Scientist: The surface this nanobody covers is a mostly helical face of a bacterial YCII-related domain-containing protein.

The target sequence is: MARAQLLQFIYTLEPVRPEVVTDPNVWTEKDEQTFQRHWAYLSKATEEGIVILAGRAQDGQGPAICVFEAKSEAEARTFMESDPFVAEGFARARLHPFRVALQRKQKI

The starting binder is: EVQLVESGGGLVQTGDSLRLSCAASGSTYDLPTVAWFRQAPGKQRELVARVIAFFLTGYADFAKVRFTISRDTAKQTVYLQMSSLRPEDTAVYYCAVRIGTEYYWGQGTQVTVSS

This is the structural model for those sequences.
């Protein structure tokens, strides 16, 4: 039987307009809808086990990241580019091969 | 199905402080957008304060100096600290979360500020 092997990747997200991480008044209704689609996209992927970890810095300066699995770099890039933040032009993304070196067990 | 329950309202005097609480339940993850709205008699519901993208806080002009929104994600609770209250702050205050294009509301808590 064929065995699926999964590779690990990370992508980072940087907003195209830097002010959106510091000023809620610059968010449009379109921006908020894009965010809600992005949240749904990553939530579903996390429930399905594709996403290992997603998060964002809380200081308005640091990155937002998504650590996930894919069969190839091409599939990883498709996954990243399908993120509504990327697809709808809210953020730029950069993809890197990744290795989860350490991970604690779920929930303390 | 997210459920929201507000508490902490009451009758206070001009100049008093009051802390509203909103207990959220029914979600496995923290919700990225939470807000407080208010509705005075005969007026439309208006935004008081919100958190978007988990951390970015915004306030209506009337609230910027006197009110503070915060959250305790371990307790799934959202707060509105109100200070220097004025009679024009009299309203029903609603906790809300945004899911997609829709806001989902609690039942509200009455705040009444007397002269």
């Amino acid at each position: 039987m064929a065995r699926a092997q999964l590779l690990q990747f990370i992508y980072t997200l940087e907003p195209v307009r830097p002010e959106v991480v510091t000023d809620p008044n610059v968010w449009t209704e379109k921006d908020e809808q894009t965010f809600q689609r992005h949240w749904a996209y990553l939530s579903k992927a996390t429930e399905e086990g594709i996403v290992i970890l997603a998060g964002r810095a809380q200081d308005g300066q640091g990155p937002a990241i998504c650590v996930f699995e894919a069969k190839s770099e091409a599939e990883a890039r498709t996954f990243m580019e399908s993120d509504p933040f990327v697809a709808e032009g809210f953020a730029r993304a950069r993809l890197h091969p990744f290795r989860v070196a350490l991970q604690r067990k779920q929930k303390i | 199905e997210v459920q929201l329950v507000e508490s902490g309202g009451g009758l206070v005097q001009t100049g008093d402080s009051l802390r509203l609480s909103c207990a959220a339940s029914g979600s496995t993850y923290d919700l990225p957008t939470v807000a407080w709205f208010r509705q005075a008699p005969g007026k439309q519901r208006e935004l008081v304060a919100r958190v978007i993208a988990f951390f970015l806080t915004g306030y209506a002009d009337f609230a910027k100096v006197r009110f503070t929104i915060s959250r305790d994600t371990a307790k799934q609770t959202v707060y509105l600290q109100m200070s220097s209250l004025r009679p024009e702050d009299t309203a029903v205050y609603y906790c809300a979360v945004r899911i997609g294009t829709e806001y989902y509301w609690g039942q509200g808590t009455q705040v009444t500020v007397s002269s």

Numbering runs sequentially along each chain, without an antibody scheme. How do they meet?

Colleague: The binder's CDR1 lies against target Phe35 and Trp39, CDR2 covers the area around target Trp27, and binder Arg50 and Arg98 pair with target glutamates. All structures and binding effects here are computed predictions, not laboratory measurements. Each step mutates the baseline, the best binder so far.

Scientist: Valine in place of Thr33 and phenylalanine in place of Arg98 would impair recognition. True?

Colleague: Not true; predicted recognition stays about steady, and the baseline stands. Binder Phe98 rests against target Glu29 and Glu32 and keeps the backbone hydrogen bond to target Gln36, perhaps offsetting arginine's lost salt bridges.

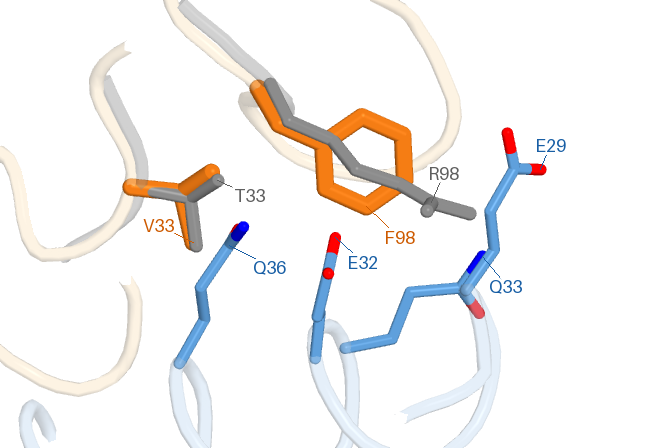
Binder Phe98 and Val33 near target Glu29, Glu32 and Gln36, with old side chains gray, new ones orange and target residues blue. Each close-up shows one of several predicted models, with close polar atoms joined by dashes; the text goes by what most predictions agree on, which may be fewer bonds.

Scientist: Do glycine in place of Arg50, phenylalanine in place of Leu56, methionine in place of Arg98 and lysine in place of Thr101 improve or spoil binding?

Colleague: They spoil predicted binding badly, leaving no reliable placement. Removing both arginines that pair with target Glu32 may contribute, but no mutation is isolated.

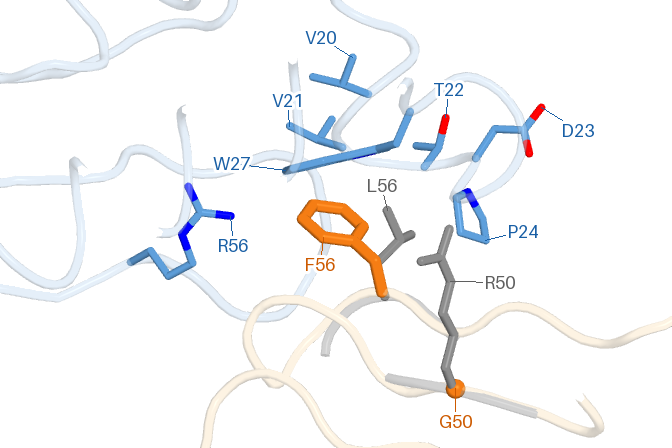
Binder Phe56 and Gly50 overlaid on the earlier complex, with target Val21, Pro24 and Trp27.

Scientist: Would you expect tyrosine in place of Leu56 and isoleucine in place of Arg98 to help engagement?

Colleague: No, they should hinder it. The bound arrangement is uncertain, though tyrosine may fit poorly in leucine's niche beside target Pro24 and Trp27, and isoleucine cannot form salt bridges.

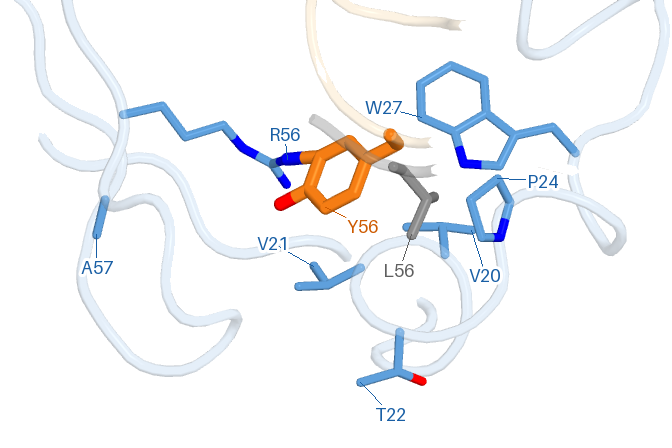
Tyrosine in place of binder Leu56, near target Val21, Pro24 and Trp27.

Scientist: What consequence do phenylalanine in place of Gly58 and tyrosine in place of Gly100 have?

Colleague: Essentially none for predicted binding, so neither is kept. Binder Tyr100 trades a backbone hydrogen bond to target Gln36 for packing on target Arg37 and Ala40, while binder Phe58 only grazes the surface.

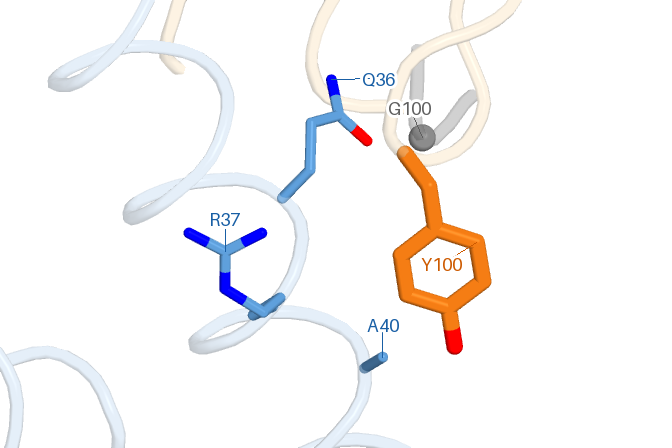
Tyrosine in place of binder Gly100, near target Gln36, Arg37 and Ala40.

Scientist: How do glycine in place of Ala53 and leucine in place of Gly100 alter recognition?

Colleague: Predicted recognition improves, and both join the baseline. Binder Leu100 keeps the backbone bond to target Gln36 and adds packing there. Binder Gly53 gives up packing on target Trp27 and Phe35, while binder Ile52 now reaches that phenylalanine. Either mutation could be responsible.

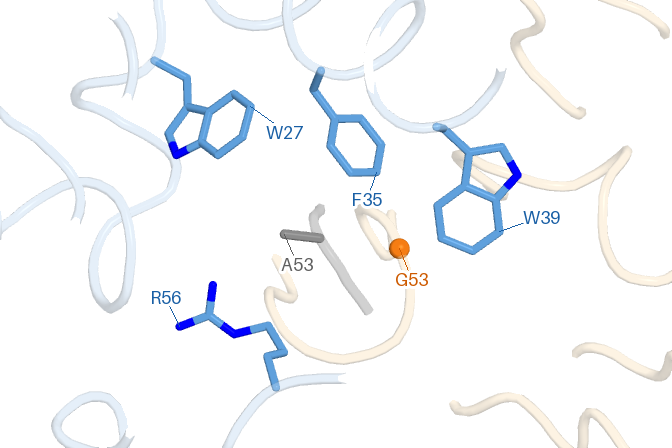
Glycine in place of binder Ala53, near target Trp27, Phe35 and Trp39.

Scientist: How should serine in place of Thr33 rank against the baseline?

Colleague: Below it in predicted binding. Threonine's hydrogen bond to target Gln36 disappears, as does binder Pro32's packing there. The missing methyl group may help orient this part of CDR1.

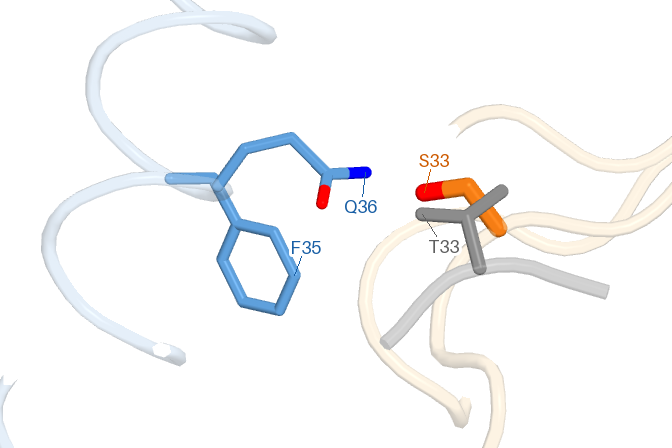
Serine in place of binder Thr33, near target Phe35 and Gln36.

Scientist: Histidine in place of Tyr29 and serine in place of Asp30 would impair recognition. True?

Colleague: Not true; modelled recognition improves, and both are kept. Binder Ser30 lies against target Trp39 and makes a backbone hydrogen bond to it, where aspartate hardly reaches. That may outweigh the packing binder position 29 loses on target Thr46 and Glu47.

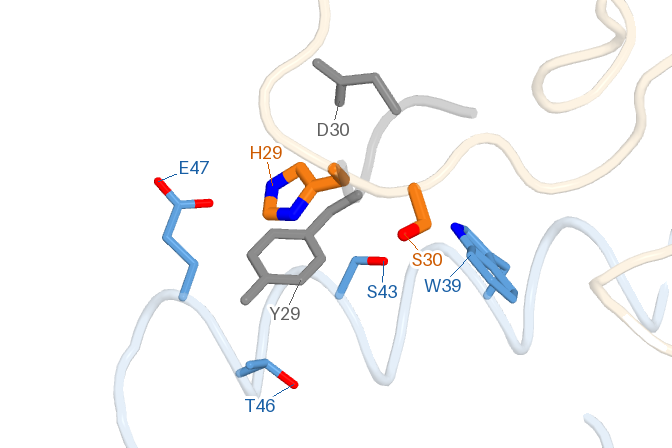
Binder mutations to His29 and Ser30, near target Trp39, Ser43 and Glu47.

Scientist: Do tyrosine in place of His29, phenylalanine in place of Pro32, isoleucine in place of Thr33 and tyrosine in place of Ile52 improve or spoil binding?

Colleague: They are predicted to spoil it severely. Despite new contacts, binder positions 33 and 98 lose their hydrogen bonds to target Gln36. The added bulk may shift the loops along that helix.

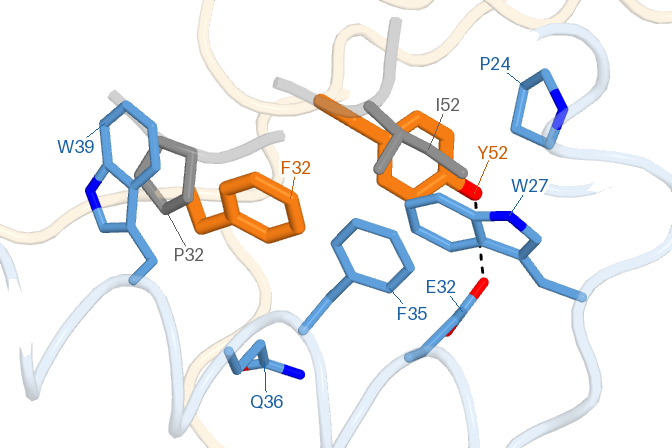
Binder mutations to Phe32 and Tyr52, near target Trp27, Phe35 and Gln36.

Scientist: Would asparagine in place of Gly58 and methionine in place of Arg98 help engagement?

Colleague: No, they should hinder it greatly, and no dependable complex emerges. Methionine cannot keep arginine's salt bridge to target Glu29, but the earlier tolerance of phenylalanine suggests charge is not the whole explanation.

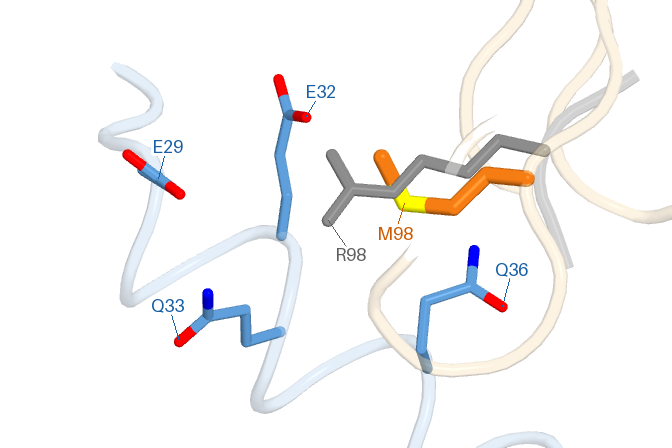
Methionine in place of binder Arg98, near target Glu29, Glu32 and Gln36.

Scientist: What follows from lysine in place of Thr28, aspartate in place of Ser30, glycine in place of Phe55 and lysine in place of Gly58?

Colleague: Predicted binding becomes stronger, and all four carry forward. Binder Lys58 gains packing on target Pro24, a hydrogen bond to target Trp27's backbone and a salt bridge with target Glu32. Binder Gly55 largely releases target Arg56, while binder Phe54 leaves target Trp39 and reaches target Val20. This step cannot separate their contributions.

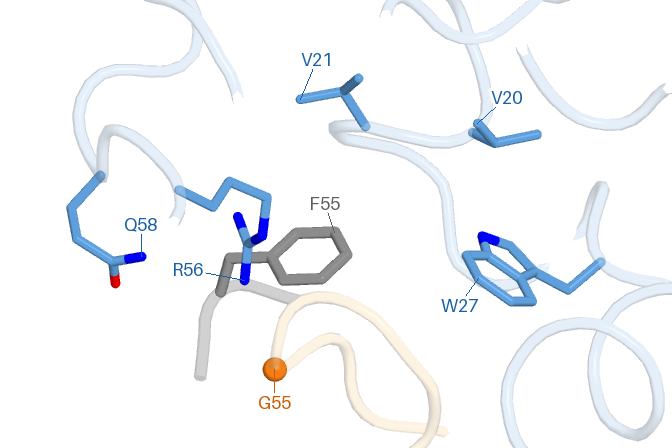
Glycine in place of binder Phe55, near target Val20, Trp27 and Arg56.

Scientist: How does glutamine in place of Phe54 alter recognition?

Colleague: Predicted recognition worsens sharply. The ring fills a largely hydrophobic pocket including target Pro15, Val20, Val21, Trp27, Phe85 and Phe90. Polar glutamine keeps only target Phe35 and Arg56, and binder Lys58 loses its contacts too, suggesting the ring anchors CDR2.

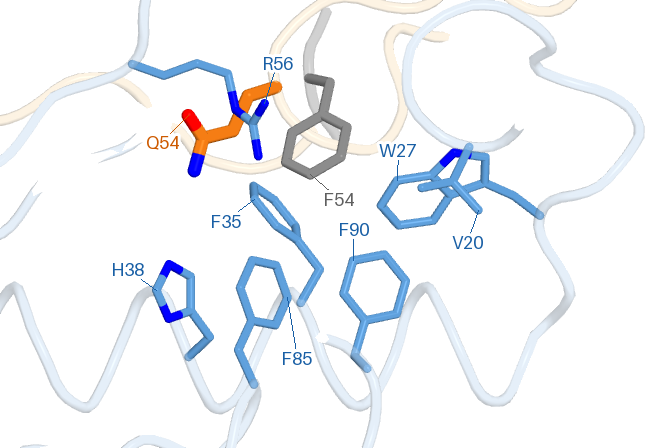
Glutamine in place of binder Phe54, with target Trp27, Phe35, Phe85 and Phe90.

Scientist: Where does proline in place of Val34 rank against the baseline?

Colleague: Above it in predicted binding, so it is kept. Neither residue steadily touches the target, and binder Arg98 loses its backbone bond to target Gln36, so contacts do not explain the gain. Proline might stiffen CDR1.

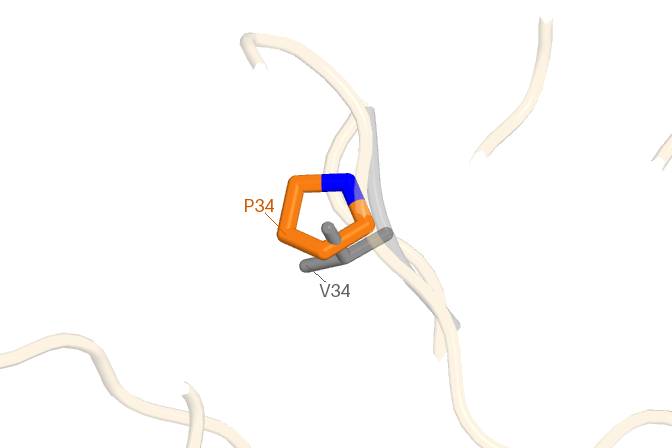
Proline in place of binder Val34, with no target residue close enough to draw.

Scientist: Alanine in place of Leu56 would impair recognition. True?

Colleague: True, predicted recognition suffers greatly. Leucine spans target Val21, Thr22, Pro24 and Trp27, whereas alanine reaches only the proline. A methyl group seems too small to cover this patch.

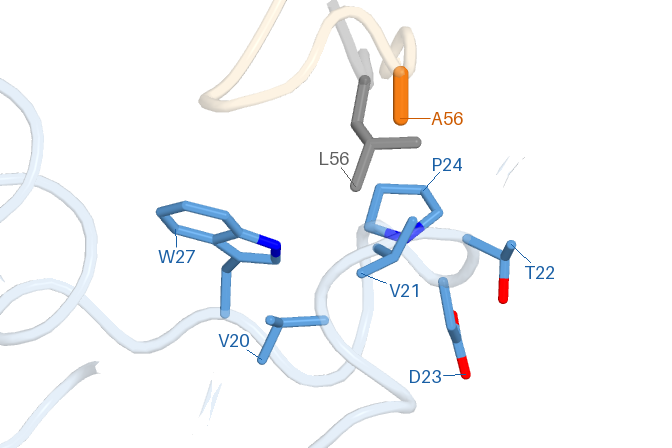
Alanine in place of binder Leu56, near target Val21, Thr22, Pro24 and Trp27.

Scientist: Do tyrosine in place of Arg50, tyrosine in place of Phe54, methionine in place of Leu56 and glutamate in place of Leu100 improve or spoil binding?

Colleague: They spoil computed binding badly. Binder Met56 still covers its patch, but binder Tyr50 loses the salt bridge to target Glu32, and binder Tyr54 loses target Val20 and Phe90. Its hydroxyl may suit that oily pocket poorly.

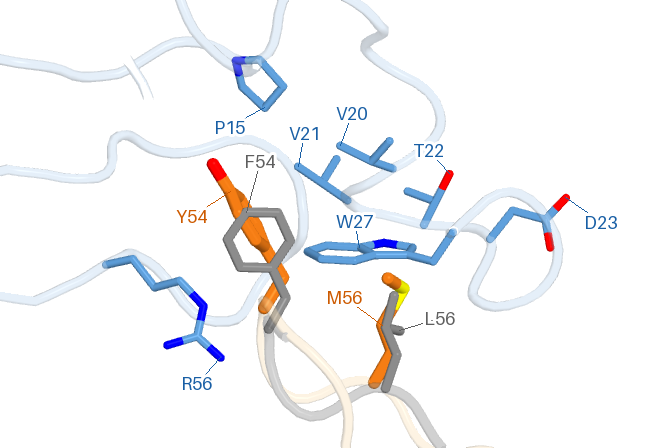
Binder mutations to Tyr54 and Met56, near target Pro15, Val21 and Trp27.

Scientist: Would you expect serine in place of Thr33 and histidine in place of Phe54 to help?

Colleague: No, they should hinder engagement. Binder Ser33 keeps the hydrogen bond to target Gln36 this time but loses packing on target Phe35. The more polar histidine leaves the pocket's depths for target Phe35 and Trp39. Both may contribute.

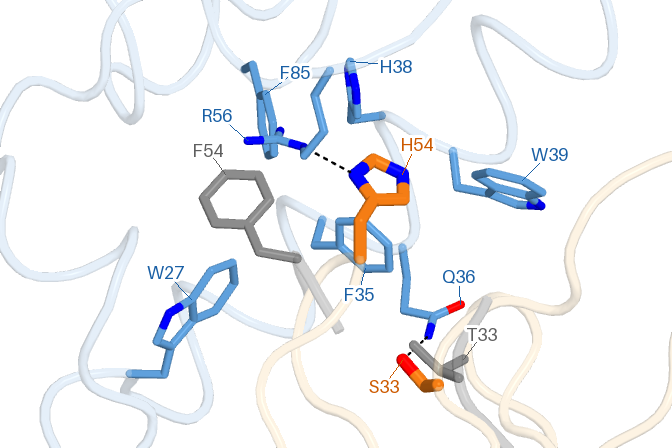
Binder mutations to His54 and Ser33, near target Phe35, Gln36 and Arg56.

Scientist: What consequence do isoleucine in place of Phe54 and lysine in place of Arg98 have?

Colleague: Predicted binding becomes weaker. Isoleucine is hydrophobic yet misses target Phe85 and Phe90; lysine is positive yet loses the salt bridges to target Glu29 and Glu32. Shape and reach appear to matter alongside chemical class.

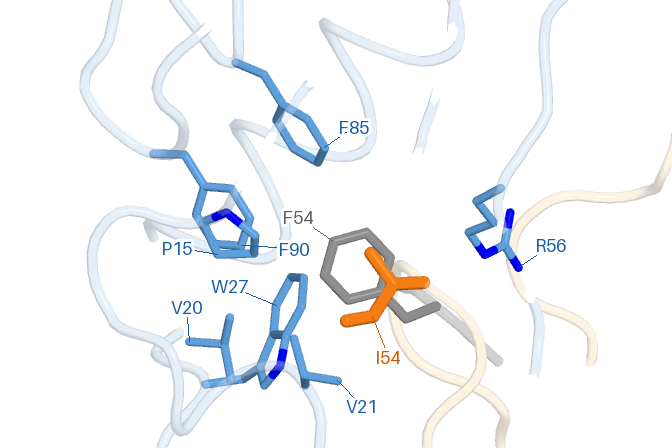
Isoleucine in place of binder Phe54, with target Val21, Trp27, Phe85 and Phe90.

Scientist: How do serine in place of His29 and lysine in place of Arg98 alter recognition?

Colleague: Modelled recognition worsens, although binder Lys28 gains a salt bridge with target Glu47. Histidine has little contact to lose, so arginine's missing salt bridges are a plausible, unproven cause.

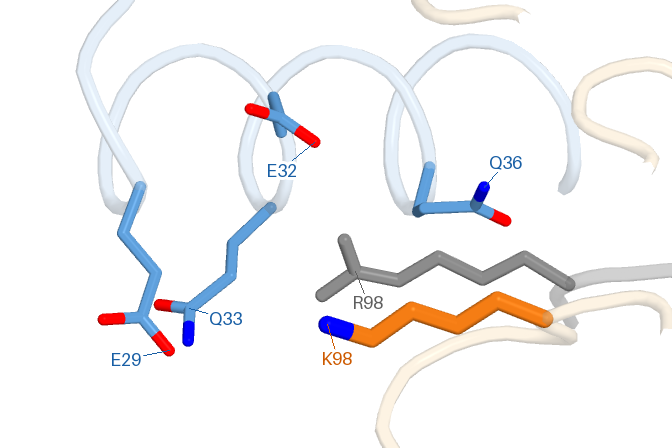
Lysine in place of binder Arg98, near target Glu29, Glu32 and Gln36.

Scientist: How should asparagine in place of Gly53 with glutamate in place of Phe54 rank?

Colleague: Far below the baseline in predicted binding. Asparagine adds packing and a hydrogen bond to target Arg56, but glutamate vacates the pocket, probably because burying a charge there is costly.

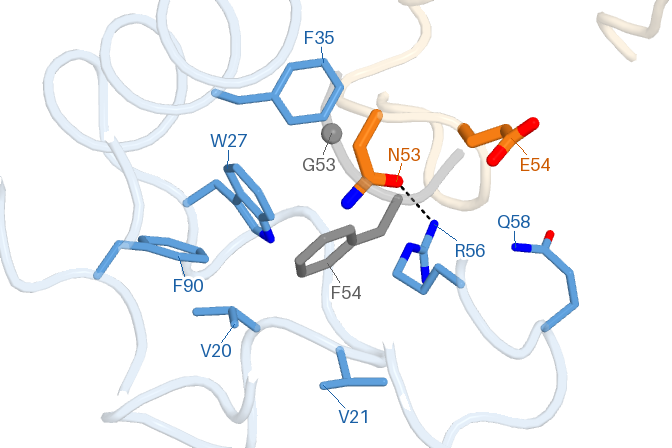
Binder mutations to Glu54 and Asn53, near target Trp27, Phe35 and Arg56.

Scientist: Which design is best overall?

Colleague: The baseline that gains Pro34: EVQLVESGGGLVQTGDSLRLSCAASGSKHDLPTPAWFRQAPGKQRELVARVIGFGLTKYADFAKVRFTISRDTAKQTVYLQMSSLRPEDTAVYYCAVRILTEYYWGQGTQVTVSS

It also carries Lys28, His29, Gly53, Gly55, Lys58 and Leu100, with Asp30 restored. Its predicted binding is far better than the start's, with a confidently modelled interface.

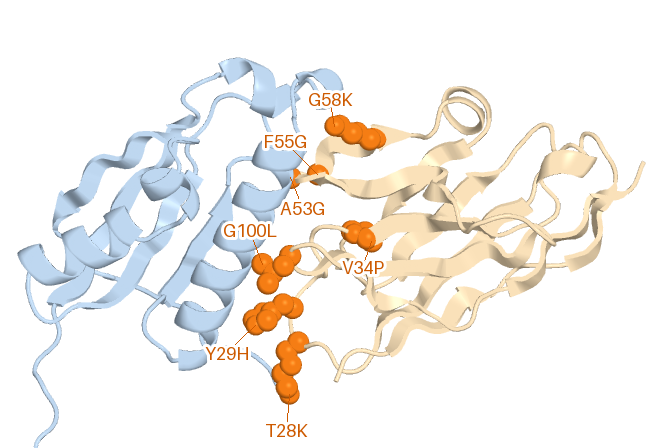
The final complex, target pale blue and binder pale orange, with side chains that differ from the start as orange spheres.

Scientist: What does this target want from a binder?

Colleague: The predictions favor phenylalanine at binder position 54, filling the hydrophobic pocket, and leucine at 56, covering the neighbouring patch. Single mutations support both, as they do binder Thr33, beside target Gln36, and binder Pro34.

Combined mutations give less direct support for binder Arg50, Lys58 and Arg98 facing the acidic patch of target Glu29 and Glu32, binder Leu100 against target Gln36, and glycines flanking binder Phe54. In the binder, the predictions argue against polar, charged or smaller residues at 54, shortening 56, enlarging 32, 33 and 52 together, and assuming that lysine can stand in for Arg98.